Biochemist: The target is an NAD-binding protein from Nocardia: MDAAPTVKIAVNYLILHALQALSESITLLQHAELDAGRFVEMINDSIFPGPVYGGYGNAIATSTFTPPGFTTTLGLKDLRLALSAADDLGTHLPTGPVLHDVFATAVEQIGAELDWASVAEVTRQRSTGRPR

The starting nanobody, numbered sequentially, is: QVQLQESGGGLVQPGGSLRLSCAASGSISDMDTMGWYRQAPGKQREPVAISIYVAIKWYAEPVKGRFTISRDNAQNKVYLQMNSLKPEDTAVYYCWLERFSTQEESWGQGTQVTVSS

A model of the two together, with the target as the first chain:
């Protein structure tokens, strides 16, 4: 297997994690009635600059998932490539199964053809109710 | 499907330099992956330099420090600067693109690079 395809799989695995991390952080803030858009701006202006946290952060904060730049179906495919590569190379990916659960749910229940940032809706659906 | 056209190949002496250019027929996004592969006679095509998204660059071990990939998305081009060329670099060099949104691959026709005294 070429090293270049393995590096690309690893980069995409990082993006998959960023999507879920943003989903959880933004959902946490929204349940605390704090401004998610300002949060995304603050982290983009400081320790997480760039198109992944800034761009997907904004998409999640505004629930803007159309048109897709990359679909949830393709995201699940890329995640499965990472899991397969890990098995072939003998590496353990502790968070891989967690990501698979949320992305598989997004394909089945949120929208297979929405942007892969729509995985945030799985976290939102599983985060029931207002704080007591 | 994007059409890719390489140029800049040729014959050069060991230690010399060449700059390969690849023009794409359509828009290239910062999230698209582009690069250069090469194939020597009787060998499998192998990756040489890959721009994973616009910011992340990977180089095969034999070319590290000698080759530099760069992109000009405004002009829909990718380049390979090849310095300190060796006879082992003799191959047909292919431009390659993988579209982020569709994962479709496109390949150029190839350009011959020959490093010989």
């Amino acid at each position: 297997m070429d090293a270049a395809p393995t590096v690309k799989i690893a980069v995409n695995y990082l993006i998959l994690h960023a999507l879920q991390a943003l989903s959880e952080s933004i959902t946490l803030l929204q349940h605390a009635e704090l401004d998610a858009g300002r949060f995304v701006e603050m982290i983009n202006d400081s320790i997480f600059p760039g198109p992944v946290y800034g761009g997907y952060g904004n998409a999640i904060a505004t629930s803007t998932f159309t048109p897709p730049g990359f679909t949830t179906t393709l995201g699940l495919k890329d995640l499965r490539l990472a899991l397969s590569a890990a098995d072939d190379l003998g590496t353990h990916l502790p968070t891989g199964p967690v990501l698979h659960d949320v992305f598989a749910t997004a394909v089945e229940q949120i929208g297979a053809e929405l942007d892969w940032a729509s995985v945030a809706e799985v976290t939102r659906q599983r985060s029931t109710g207002r704080p007591r | 499907q994007v059409q890719l056209q390489e140029s800049g190949g040729g014959l050069v002496q060991p230690g010399g330099s060449l700059r390969l250019s690849c023009a794409a027929s359509g828009s290239i996004s910062d999230m698209d992956t582009m690069g250069w592969y090469r194939q020597a006679p009787g060998k499998q095509r192998e990756p040489v330099a890959i721009s994973i998204y616009v910011a992340i660059k990977w180089y095969a071990e034999p070319v590290k420090g000698r080759f530099t990939i760069s992109r000009d998305n405004a002009q829909n081009k990718v380049y390979l600067q090849m310095n300190s060329l060796k006879p082992e670099d003799t191959a047909v060099y292919y431009c390659w693109l993988e579209r982020f949104s569709t994962q479709e691959e496109s390949w150029g026709q190839g350009t011959q690079v020959t490093v010989s005294s």

Structural biologist: All structures and binding effects here are computed estimates, untested by experiment.

Biochemist: What does F100D do in the binder's CDR3?

Structural biologist: F100 packs against target F70 and W116. The mutation is predicted to weaken binding, and no reliable pose emerges. A charged carboxylate probably suits this aromatic patch poorly.

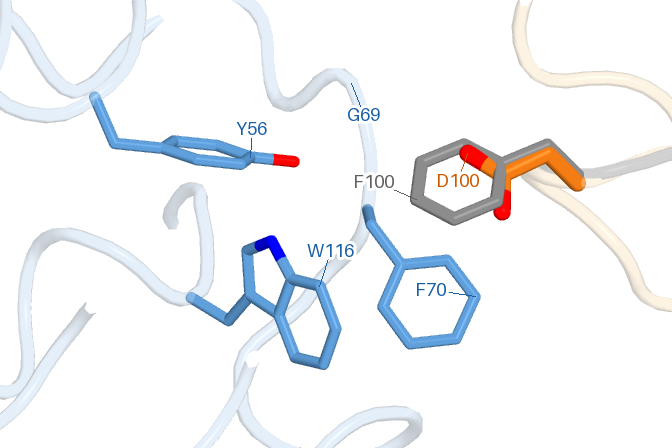
F100D overlaid on the earlier pose near target F70 and W116, with the old side chain gray, the new orange and target residues blue. Here and below, any dashes link polar atoms that lie close in one sampled model; a bond that most other predictions lack is treated as absent in the text.

Biochemist: And F100Y?

Structural biologist: Replacing the same ring against target F70 and W116 is again predicted to weaken binding. The pose is uncertain, so contacts cannot explain it, though the added hydroxyl may be hard to accommodate. The starting design remains the incumbent.

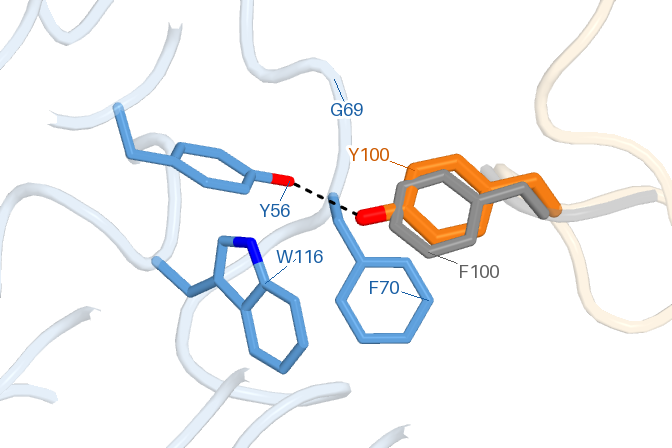
F100Y near target Y56, G69, F70 and W116.

Biochemist: What about W58V in CDR2?

Structural biologist: W58 rests on target A3 and A4. Valine is predicted to strengthen binding and is kept. It retains those contacts and adds target V7, while binder I50 and I52 reach A4. A smaller side chain may let this helix settle closer, although binder Y53 leaves target I15 and binder Q103 loses its hydrogen bonds to target K77 and D78.

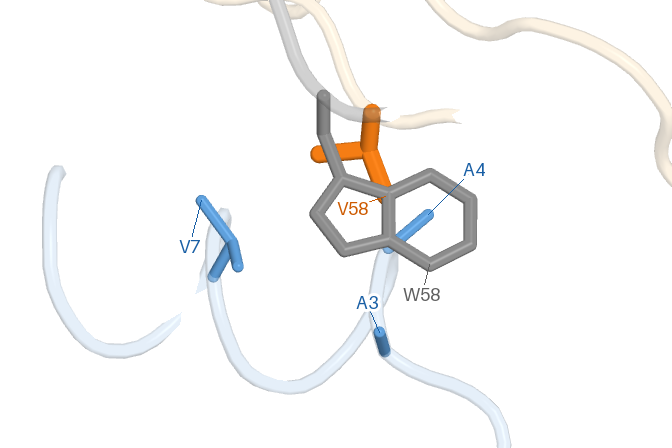
W58V beside target A3, A4 and V7.

Biochemist: How does M31W fare in CDR1?

Structural biologist: M31 only grazes target I15. The prediction is much stronger binding, so this joins the incumbent. W31 packs against target I15 and P51, its broad ring probably covering hydrophobic surface that methionine left exposed.

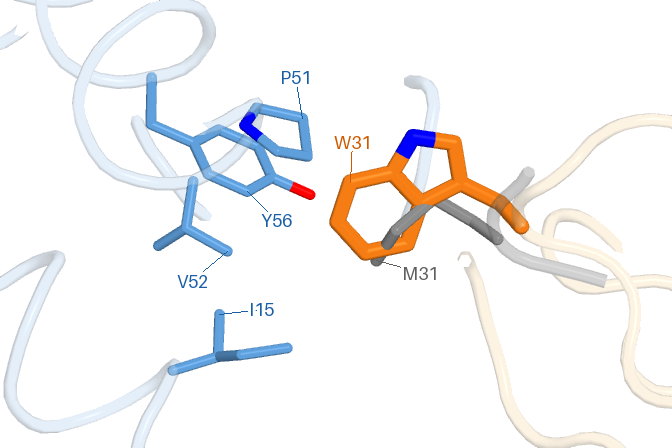
M31W near target I15, P51, V52 and Y56.

Biochemist: And nearby, T33D?

Structural biologist: T33 hardly touches target K8. Aspartate is predicted to strengthen binding and carries forward. It forms a salt bridge with K8, while binder E98 gives up its own. The gain may therefore reflect a better-placed partner for the lysine.

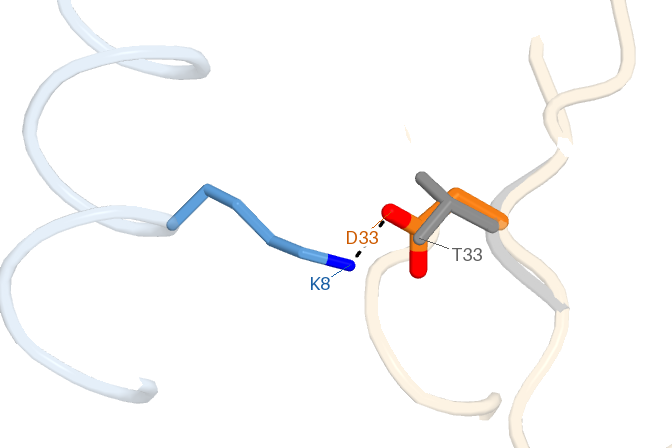
T33D beside target K8.

Biochemist: What happens with I56P in CDR2?

Structural biologist: I56 lies against target V11. Binding is predicted to weaken sharply. Proline makes no lasting contact, and binder Y53 loses target K8, V11 and N12. Its constrained backbone may distort the loop, which gains elsewhere, including binder E98's restored salt bridge, apparently cannot offset.

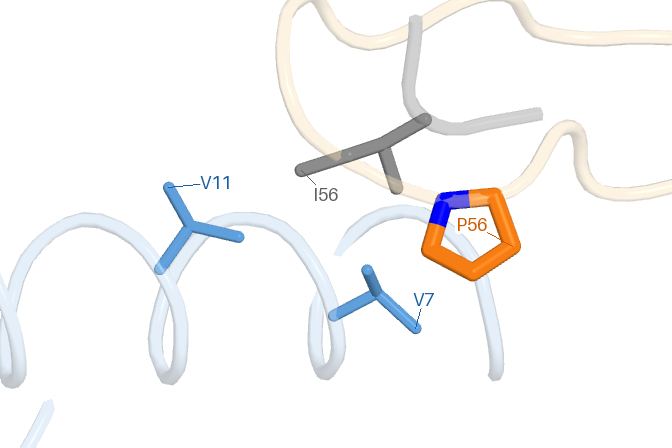
I56P near target V7 and V11.

Biochemist: And I52G in that loop?

Structural biologist: I52 packs against target V7 and K8. Glycine is predicted to weaken binding greatly, leaving no dependable pose. Removing the side chain probably opens a gap against the helix and loosens the loop.

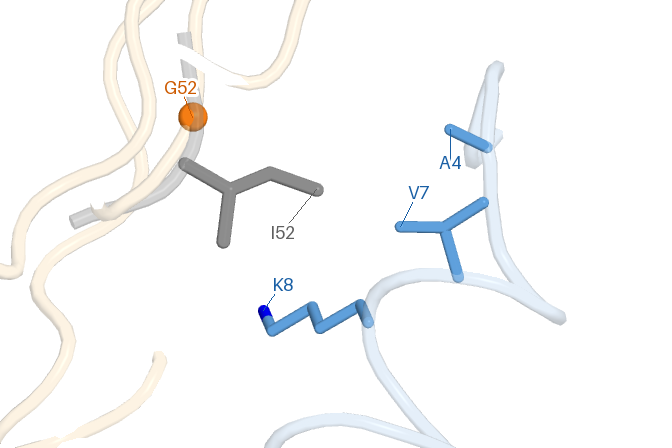
I52G near target A4, V7 and K8.

Biochemist: What does I28V do in CDR1?

Structural biologist: I28 has no consistent target contact. Predicted binding is essentially unchanged, and the incumbent stays. Valine also sits clear of the target, which likely explains the indifference.

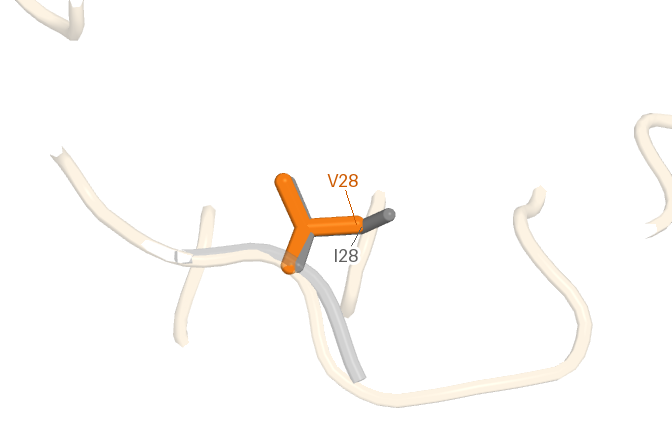
I28V, with no target residue close enough to draw.

Biochemist: How about Q103G in CDR3?

Structural biologist: In the incumbent, Q103 leans on target L74. This step is predicted to weaken binding. Glycine loses that contact, suggesting that even a polar side chain contributes useful packing, though extra loop flexibility could also matter.

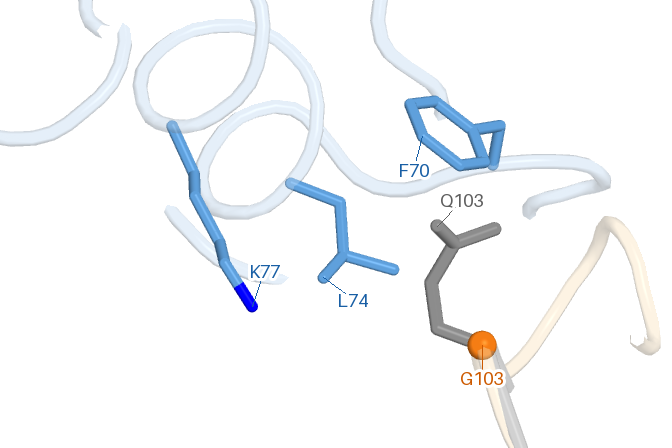
Q103G near target F70, L74 and K77.

Biochemist: And I50V in CDR2?

Structural biologist: I50 touches target A4. The mutation leaves predicted binding about the same and is not adopted. Valine still reaches A4, so isoleucine's extra carbon seems dispensable.

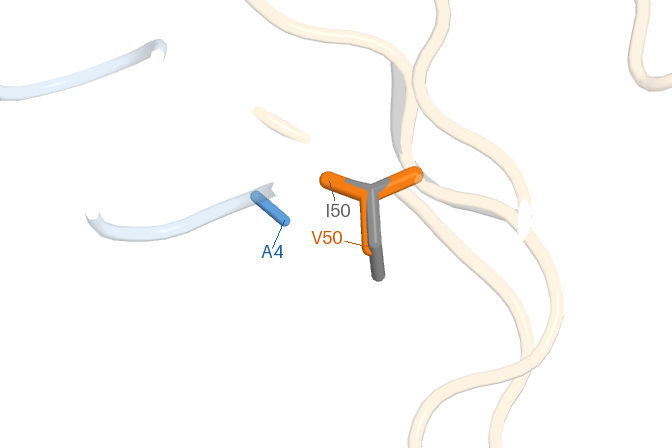
I50V beside target A4.

Biochemist: What comes of D33F?

Structural biologist: D33 holds the salt bridge to target K8. Phenylalanine is predicted to weaken binding severely, and the pose becomes unreliable. It removes the charge partner and probably crowds a space that accommodates the smaller threonine or aspartate.

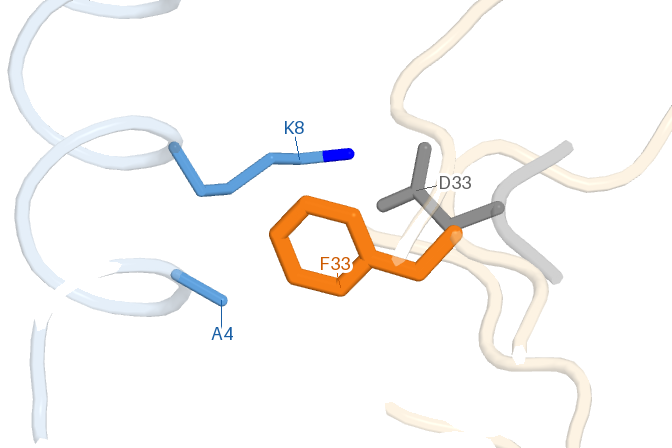
D33F overlaid on the earlier pose near target A4 and K8.

Biochemist: And S101L in CDR3?

Structural biologist: S101 just brushes target G69 and L74. Much weaker binding is predicted. With no trustworthy pose, the cause is unclear, but leucine may be too bulky beside the target's loop.

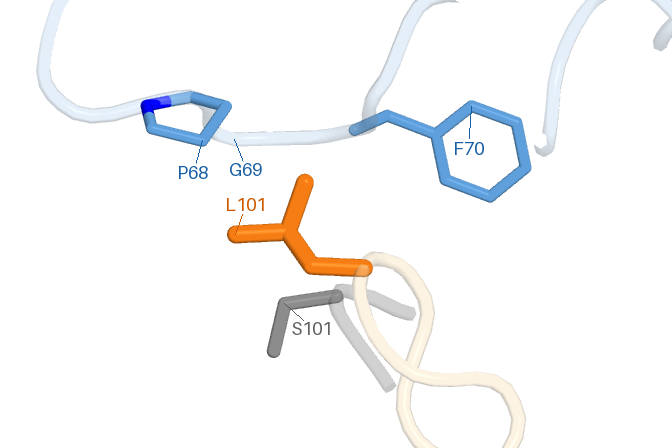
S101L overlaid on the earlier pose near target P68, G69 and F70.

Biochemist: What about Y53D in CDR2?

Structural biologist: Y53 packs against target K8, V11 and I15 and hydrogen-bonds to N12. Aspartate is predicted to weaken binding substantially, with no convincing pose. Despite the nearby lysine, a short acid probably cannot replace a ring spanning so much of the helix.

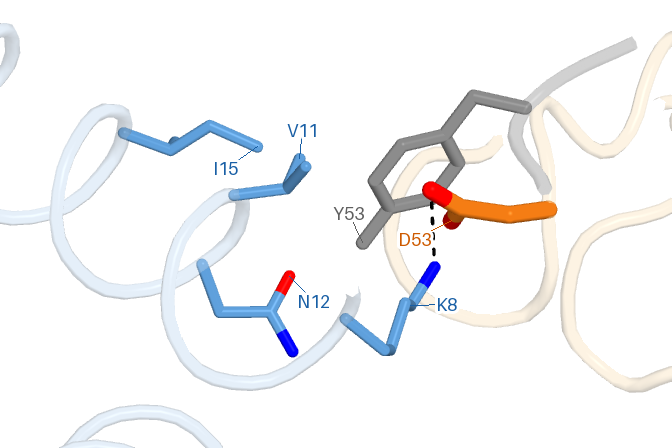
Y53D near target K8, V11, N12 and I15.

Biochemist: How does F100L fare?

Structural biologist: F100 now rests on target G69 and F70. Leucine is predicted to weaken binding. It keeps F70 but loses G69, suggesting that the flat ring's shape matters as well as its hydrophobicity.

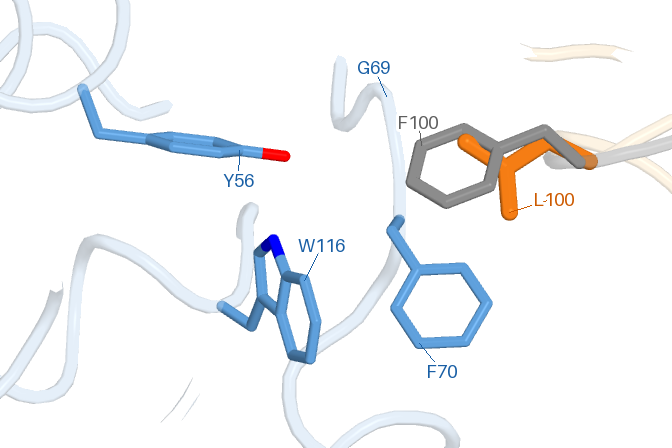
F100L near target Y56, G69, F70 and W116.

Biochemist: And F100Y on this incumbent?

Structural biologist: Again the outgoing ring contacts target G69 and F70. This time the predicted weakening is large. Tyrosine keeps both contacts and adds a hydrogen bond to target Y56, so the contacts do not explain the loss. Perhaps burying the hydroxyl costs more than that bond returns.

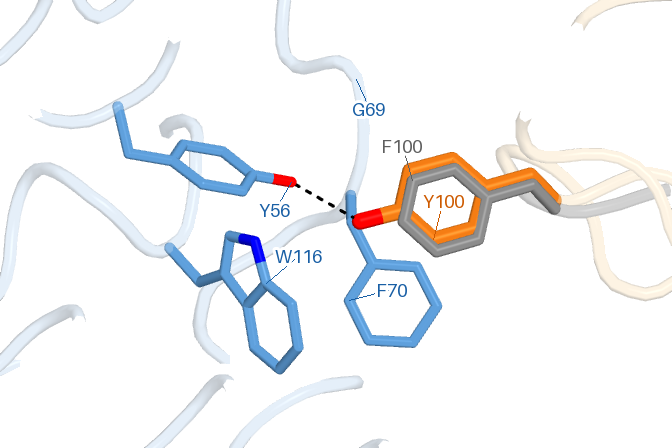
F100Y in the incumbent, near target Y56, G69, F70 and W116.

Biochemist: Which design comes out best overall?

Structural biologist: M31W+T33D+W58V, with a confidently modeled interface and predicted binding far stronger than at the start. Its sequence is: QVQLQESGGGLVQPGGSLRLSCAASGSISDWDDMGWYRQAPGKQREPVAISIYVAIKVYAEPVKGRFTISRDNAQNKVYLQMNSLKPEDTAVYYCWLERFSTQEESWGQGTQVTVSS

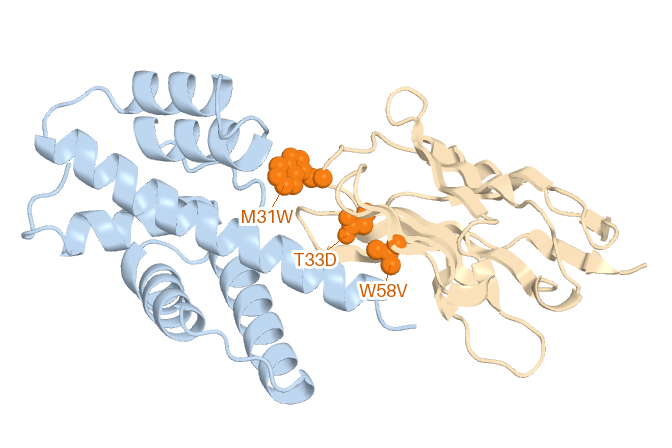
The final complex, with the target pale blue, the binder pale orange and side chains differing from the start as orange spheres.

Biochemist: What does this target want from a binder?

Structural biologist: The predictions favor close hydrophobic packing along the target helix running from A3 to I15. Binder I52, I56 and a compact V58 supply it, with isoleucine or valine at 50. Binder Y53 adds an aromatic face and a hydrogen bond to target N12, and a short acid at binder 33 pairs with target K8.

Around that helix, they favor a large aromatic at binder 31, which in the final model lies against target P51 and Y56. In CDR3, they favor phenylalanine at 100 against target G69 and F70, and keeping Q103 against target L74.

They disfavor bulk at binder 33, 58 and 101, glycine at 52 or 103, proline at 56, and aspartate in place of the rings at 53 or 100. At 100, even leucine and tyrosine are predicted to weaken binding.